# A nanobody interface on Treponema protein rep

The binder covered a surface of helices and loops on protein rep from Treponema, where acidic side chains lay alongside hydrophobic residues and histidines. The target sequence may represent a single domain of the protein.

Target sequence: MYFSKKRIKALSEIIQNSGTTSIKSTFDIGWCDVLELKDTVDILFHAWSIFWKKQYYSRHLAFKGILRRLRITYDTKKECCKPYISLLVLLPTGDTDIRNIEHRLYIAWIKALGQHTDAAVSVAVIEKEAMEETVRVFCTADTIKHSERNDEPTRVGRAIEECIKAAKGRHRFVAVGGLFKNI

Starting nanobody (VHH): QVQLQESGGGLVQAGGSLRLSCAASGRTSSLAWMGWFRQAPGKEREFVAAVWIPGGLTYYADSVKGRFTISRDNAKNTVFLQMNSLKPEDTAVYYCAGRRAASLARRPERYDYWGKGTQVTVSS

The two are predicted to dock like this:
Amino acid sequence: MYFSKKRIKALSEIIQNSGTTSIKSTFDIGWCDVLELKDTVDILFHAWSIFWKKQYYSRHLAFKGILRRLRITYDTKKECCKPYISLLVLLPTGDTDIRNIEHRLYIAWIKALGQHTDAAVSVAVIEKEAMEETVRVFCTADTIKHSERNDEPTRVGRAIEECIKAAKGRHRFVAVGGLFKNI
Amino acid sequence: QVQLQESGGGLVQAGGSLRLSCAASGRTSSLAWMGWFRQAPGKEREFVAAVWIPGGLTYYADSVKGRFTISRDNAKNTVFLQMNSLKPEDTAVYYCAGRRAASLARRPERYDYWGKGTQVTVSS
């Protein structure tokens, strides 16, 4: 589900020409055992649905554009993994208080998850100088992080691949909204 | 701090039903999961069922799917396990468990709070 080079360039141009701040953000639910990954991904997307519905109706943030991806980080030695939602976001004109945005997103996220401490939200501004490279990396990165060391499948890598295959029919791993839909 | 108290165990004939209850008290808003484990004599404690408290999603061990139903009453901070079509191999001490992390876990060491257990005995 990778974007074409043409679509990546168009996306970068929309962001660069917007005149507003662009951010990367992540939303996680902490680490899980590899064998629980499939069901944990279901929880992650369910929590995202609760979170997004509240943001949409409450109008706390009015994102001009959003690109959402599922990513999975894993630790082969500990046999655990961390599924998370990764975003590219185009903010409304004039909203530059990134620390406040991060805090509000965090509060909404932990409410969607049931008020526990293992979850995190991060927000980083995308610098103008790194805009095209950041967008390209975001769009072309594999769903699985830290699996590129070699081609030999491991028990952990095989379990993650099976989770991904099962989850693709149930969830959209890539979703696009707002101005980014015009590509 | 969360305290968990099971009730509803007992003796039942094979094919019968029982309903277990687990009342949670204390800082119950810290729980993301509540669930049930069981331990038969000479065996390790094993996962039976869990419910994700915020969204109500439920998960079951393969050995109990279709026979057991986990449910909750959020107003009373209580979780239930309806056990139907009971078999002698369901005989065990049943433990209520609570987990703070949002990710699903089926291993007992991933759960933070435990009840004292209630005995379920299924006779032939």

All structures and outcomes described here came from prediction, and no affinity was measured. Residues are numbered sequentially along each chain, without an antibody numbering scheme. Each round tested one substitution against the baseline, the best design up to that point.

## CDR3 against the target loops and acidic helix

Round 1 introduced A102Y in CDR3, and the predicted effect was negative. The alanine had rested against target I29 and H116, with a backbone hydrogen bond to H116. The tyrosine variant could not be placed reliably, suggesting too little room for a ring.

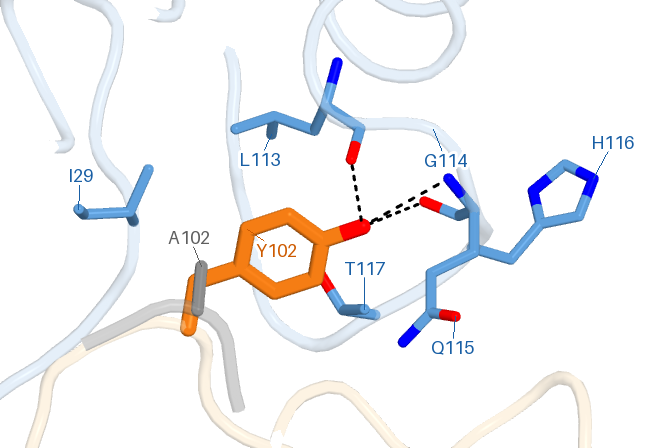
A102Y near target I29, L113 and H116, with the old side chain gray, the new one orange and target residues blue. Throughout, dashed lines are the polar contacts of just the one model drawn; the text goes by what most predictions agree on, which may be fewer bonds.

With S103R in round 2, the modelled interaction got weaker. Serine had hydrogen-bonded to the backbone of target W31 and lain against C32 and T40. Arginine left the binding geometry uncertain, perhaps because it was too long for this site despite the acidic residues nearby.

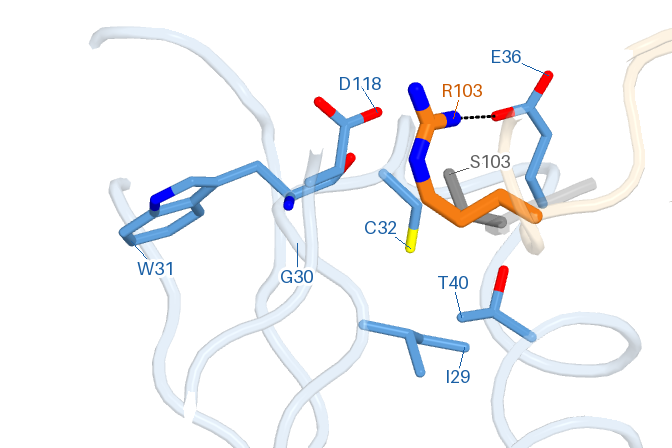
S103R with target W31, C32, E36 and T40.

Round 3 tested S103M, which was expected to be a far weaker binder. No dependable arrangement replaced the serine's contacts. Because methionine is uncharged, size seemed a likelier shared problem than charge.

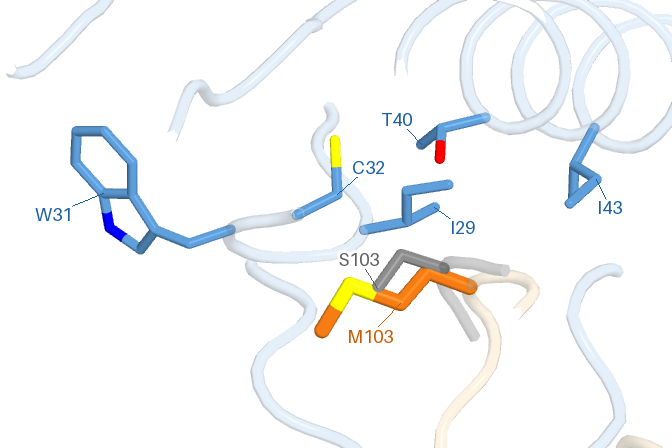
S103M with target W31, C32 and T40.

R106K, in round 4, had a negative predicted effect. This CDR3 arginine had formed salt bridges with target E36 and D39. Lysine kept the D39 bridge and a backbone hydrogen bond to E36 but lost the packing and salt bridge with E36, while binder S103 lost contact with target C32. Arginine's broader charged group probably spanned the two acids more easily.

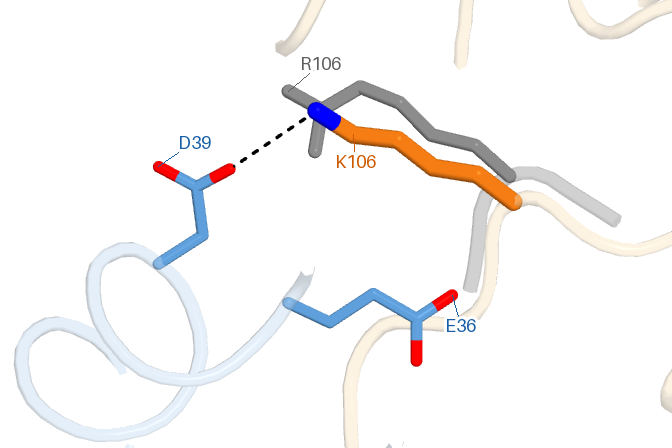
R106K with target E36 and D39.

In round 5, A105S left the modelled interaction about the same. Either side chain at this CDR3 position only grazed target E36. Binder R100 gained contact with target H116, whereas binder S103 lost its hydrogen bond to W31 and its packing against C32, changes that may have offset each other. The substitution was not retained.

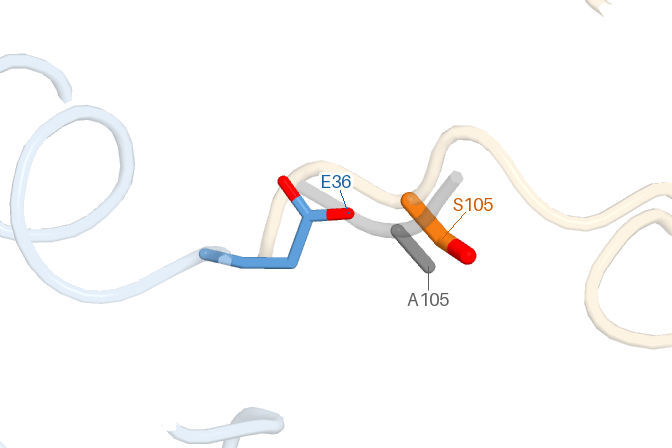
A105S with target E36.

The S103L variant of round 6 was expected to be a weaker binder. Where serine had fitted beside target W31, C32 and T40, branched leucine yielded no trustworthy placement, again suggesting limited space.

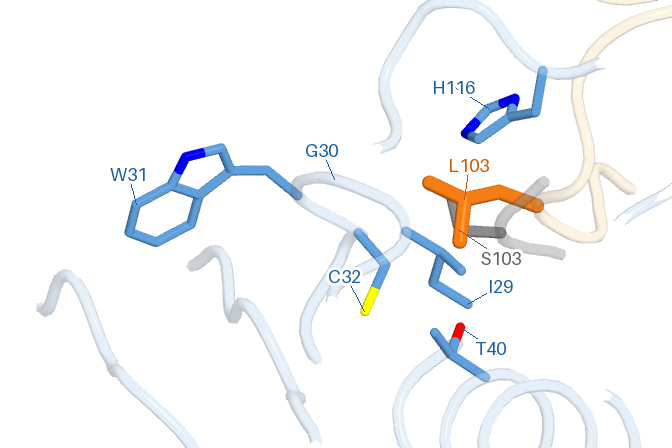
S103L with target W31, C32 and T40.

Round 7 made A102F, and the modelled interaction weakened. The alanine's fit against target I29 and H116 gave way to an unresolved geometry. Phenylalanine lacks tyrosine's hydroxyl, so their shared bulk was the likely obstacle.

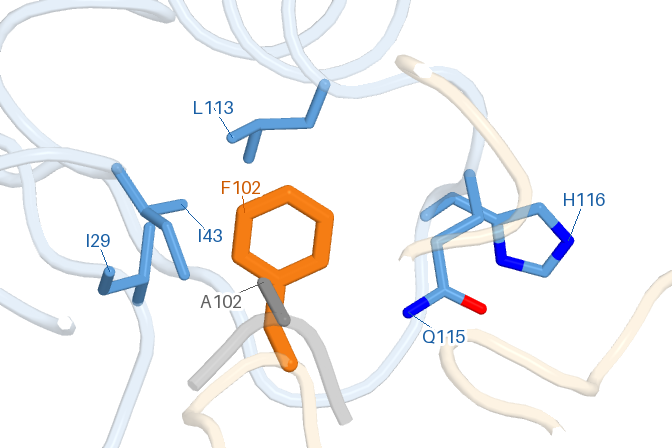
A102F with target I29, L113 and H116.

For R100L in round 8, the predicted effect was roughly neutral. This CDR3 arginine had only brushed target H116 and T117, and leucine brushed H116 alone, so the charge apparently contributed little. The starting design remained the baseline.

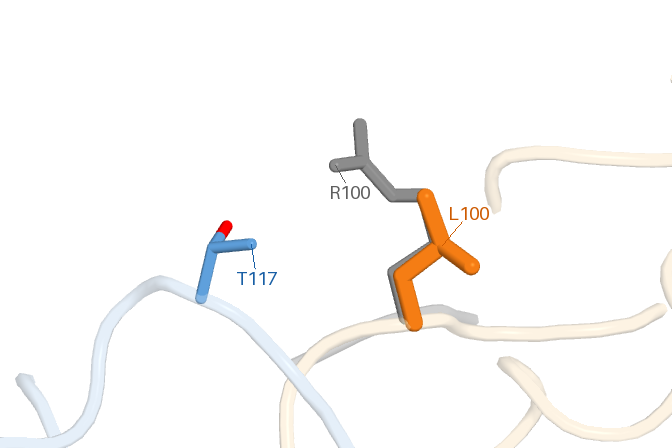
R100L with target T117.

Round 9 made L104F, and the modelled interaction got stronger. Leucine at this CDR3 position had lain against target D39. Phenylalanine kept that contact, extended to E36 and gained a backbone hydrogen bond to T40. Its flat ring plausibly covered more of the helix while settling the binder's main chain against it. L104F entered the baseline.

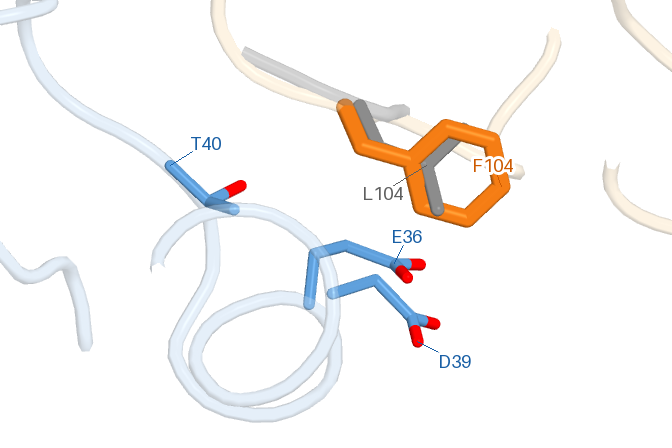
L104F with target E36, D39 and T40.

## CDR1 and the neighbouring CDR3 contacts

Round 10 placed W33E in CDR1, with a strongly negative predicted effect. Tryptophan had contacted target I43, and the glutamate variant could not be positioned with confidence. A carboxylate was probably ill suited to a hydrophobic neighbour on an already acidic helix.

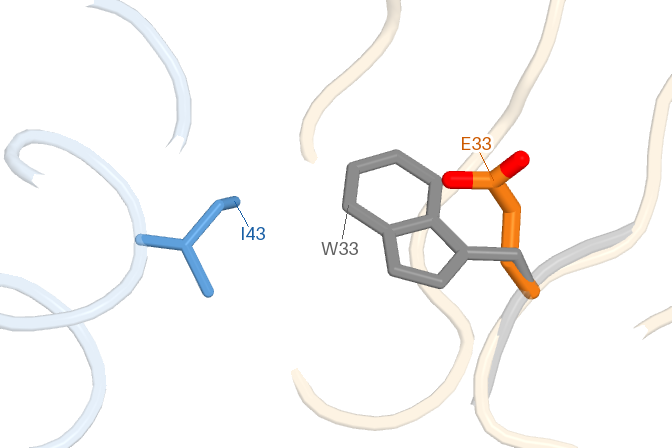
W33E with target I43, the variant laid onto the earlier design's pose.

Round 11 applied A105S to the baseline containing F104, and the variant was expected to be a weaker binder. Alanine had skimmed target E36; serine skimmed both D33 and E36, and binder R107 gained packing against D33. These contacts did not explain the decline.

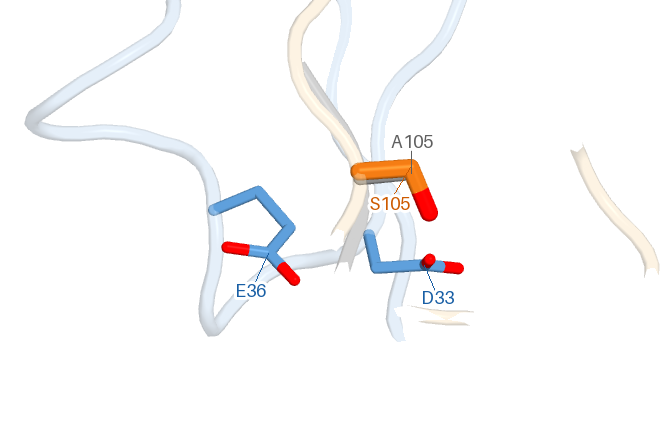
A105S with target D33 and E36.

S29F in CDR1 followed in round 12, and its predicted effect was positive. Both serine and phenylalanine made only glancing contact with target Q115, so no new interaction accounted for the gain, although an influence on loop shape was possible. S29F was carried forward with L104F.

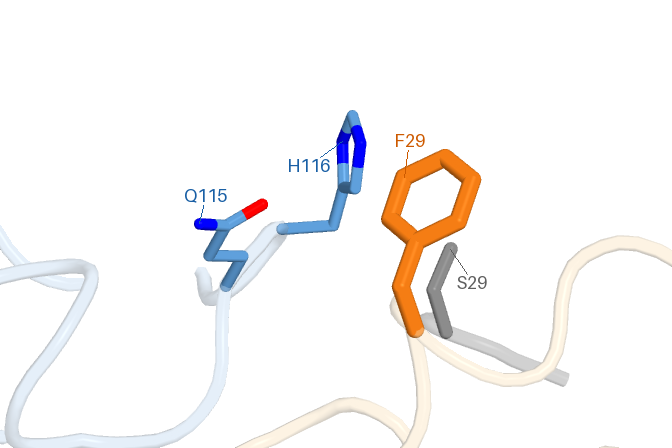
S29F with target Q115 and H116.

With S103P in round 13, the modelled interaction became weaker. Serine in this baseline had hydrogen-bonded to the target W31 backbone and contacted C32. Proline sat against I29, C32 and T40 but made no such bond. The wider packing apparently did not compensate for the missing hydroxyl or a more constrained CDR3 backbone.

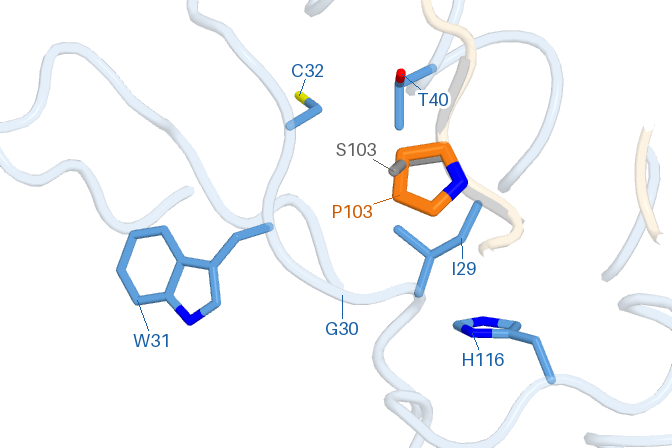
S103P with target I29, W31, C32 and T40.

Round 14 tested A102N, which was expected to be a much weaker binder. Asparagine preserved the alanine's contacts in this baseline, target I29 and L113, and added a hydrogen bond to T117. However, binder W52 in CDR2 lost its packing against target I50 and its hydrogen bond to the L113 backbone. Accommodating even a moderately larger residue seemed to disturb the adjacent interface.

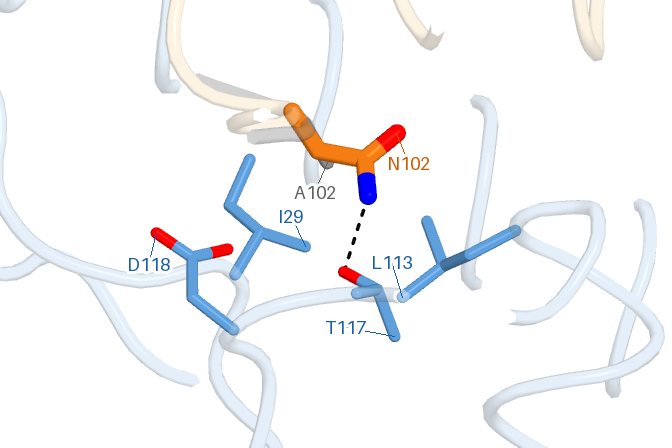
A102N with target I29, L113 and T117.

W33I, in round 15, strengthened the modelled interaction. Isoleucine scarcely reached target I43, against which tryptophan had packed. Elsewhere, binder L57, Y59 and F104 gained contacts with target D42, E36 and I43, respectively. Binder Y59 and S103 parted from target I43 and C32, and binder R106 lost its salt bridge to E36. A smaller side chain that, unlike glutamate, remained hydrophobic may have let the other loops resettle along the helix. W33I joined the baseline.

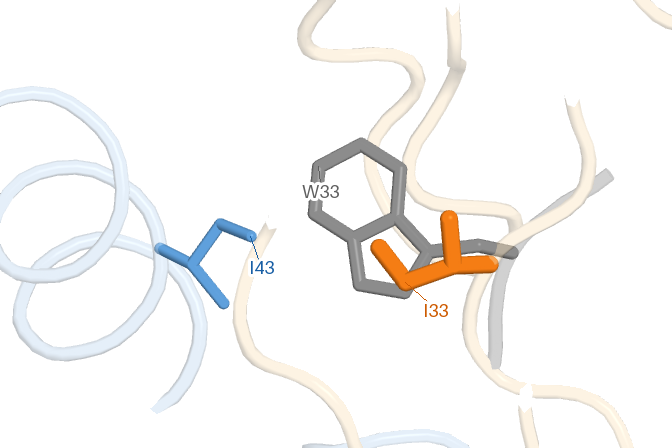
W33I with target I43.

In round 16, S30R in CDR1 had essentially no predicted effect. Serine had lain at the fringe of target G114 and Q115. Arginine added only a marginal approach to K111, consistent with an exposed position that could accept a long side chain. The baseline was unchanged.

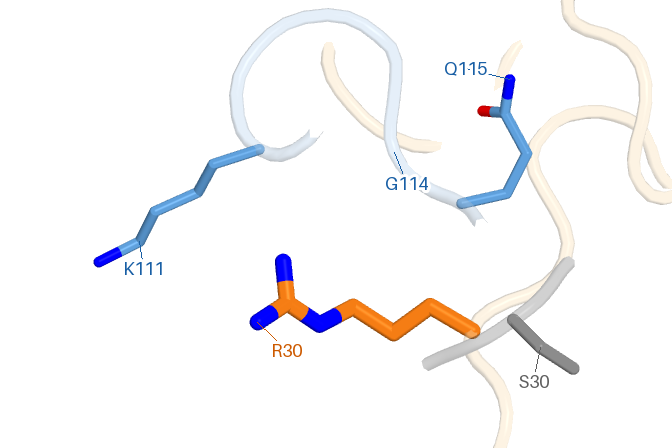
S30R with target K111, G114 and Q115.

Round 17 tested A105S on the baseline now containing F29 and I33, and the modelled interaction stayed about as strong. Serine, like alanine, only just met target E36, and its hydroxyl gained no bond to the target. Alanine was kept.

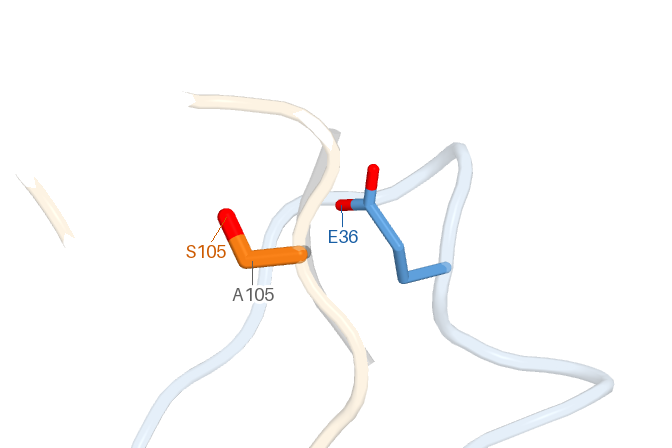
A105S beside target E36.

## The interface as a whole

The best design combined S29F, W33I and L104F. It was expected to be a far stronger binder than the starting nanobody, and its interface was predicted with confidence.

Final sequence: QVQLQESGGGLVQAGGSLRLSCAASGRTFSLAIMGWFRQAPGKEREFVAAVWIPGGLTYYADSVKGRFTISRDNAKNTVFLQMNSLKPEDTAVYYCAGRRAASFARRPERYDYWGKGTQVTVSS

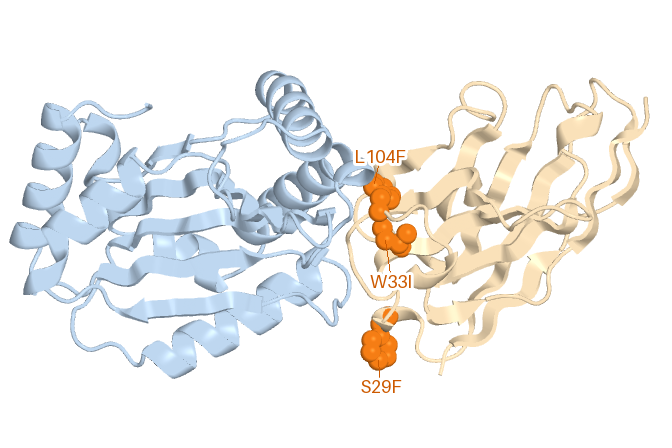
The final complex, with the target pale blue, the binder pale orange and the side chains that differ from the start as orange spheres.

Along the target helix, the predictions favored aromatic and hydrophobic coverage. Binder F104, preferred over leucine, lay across target E36, D39 and I43 and made a backbone hydrogen bond to T40. In CDR2, W52 contacted target I43, H46, A47 and L113, while binder L57 and Y59 covered more of the helix. These CDR2 residues were never substituted, so their importance was inferred from contacts alone.

Against the target loops, the predictions favored small residues at binder positions 102 and 103. A102 fitted against target I29, L113 and H116, with a backbone hydrogen bond to H116. S103 ended against target T40 without its earlier hydrogen bond, suggesting that compactness mattered more than that bond. Arginines faced the acidic patch: binder R107 and R110, both untested, formed salt bridges with target D33, and binder R106, preferred over lysine, engaged target E36.

In CDR1, the predictions favored isoleucine at 33 and phenylalanine at 29, although neither made much direct contact. The substitutions tried at binder positions 30, 100 and 105 offered no predicted gain. The changes to avoid, according to the models, were larger side chains at 102 or 103, proline at 103 and glutamate at 33, even where they added a local contact.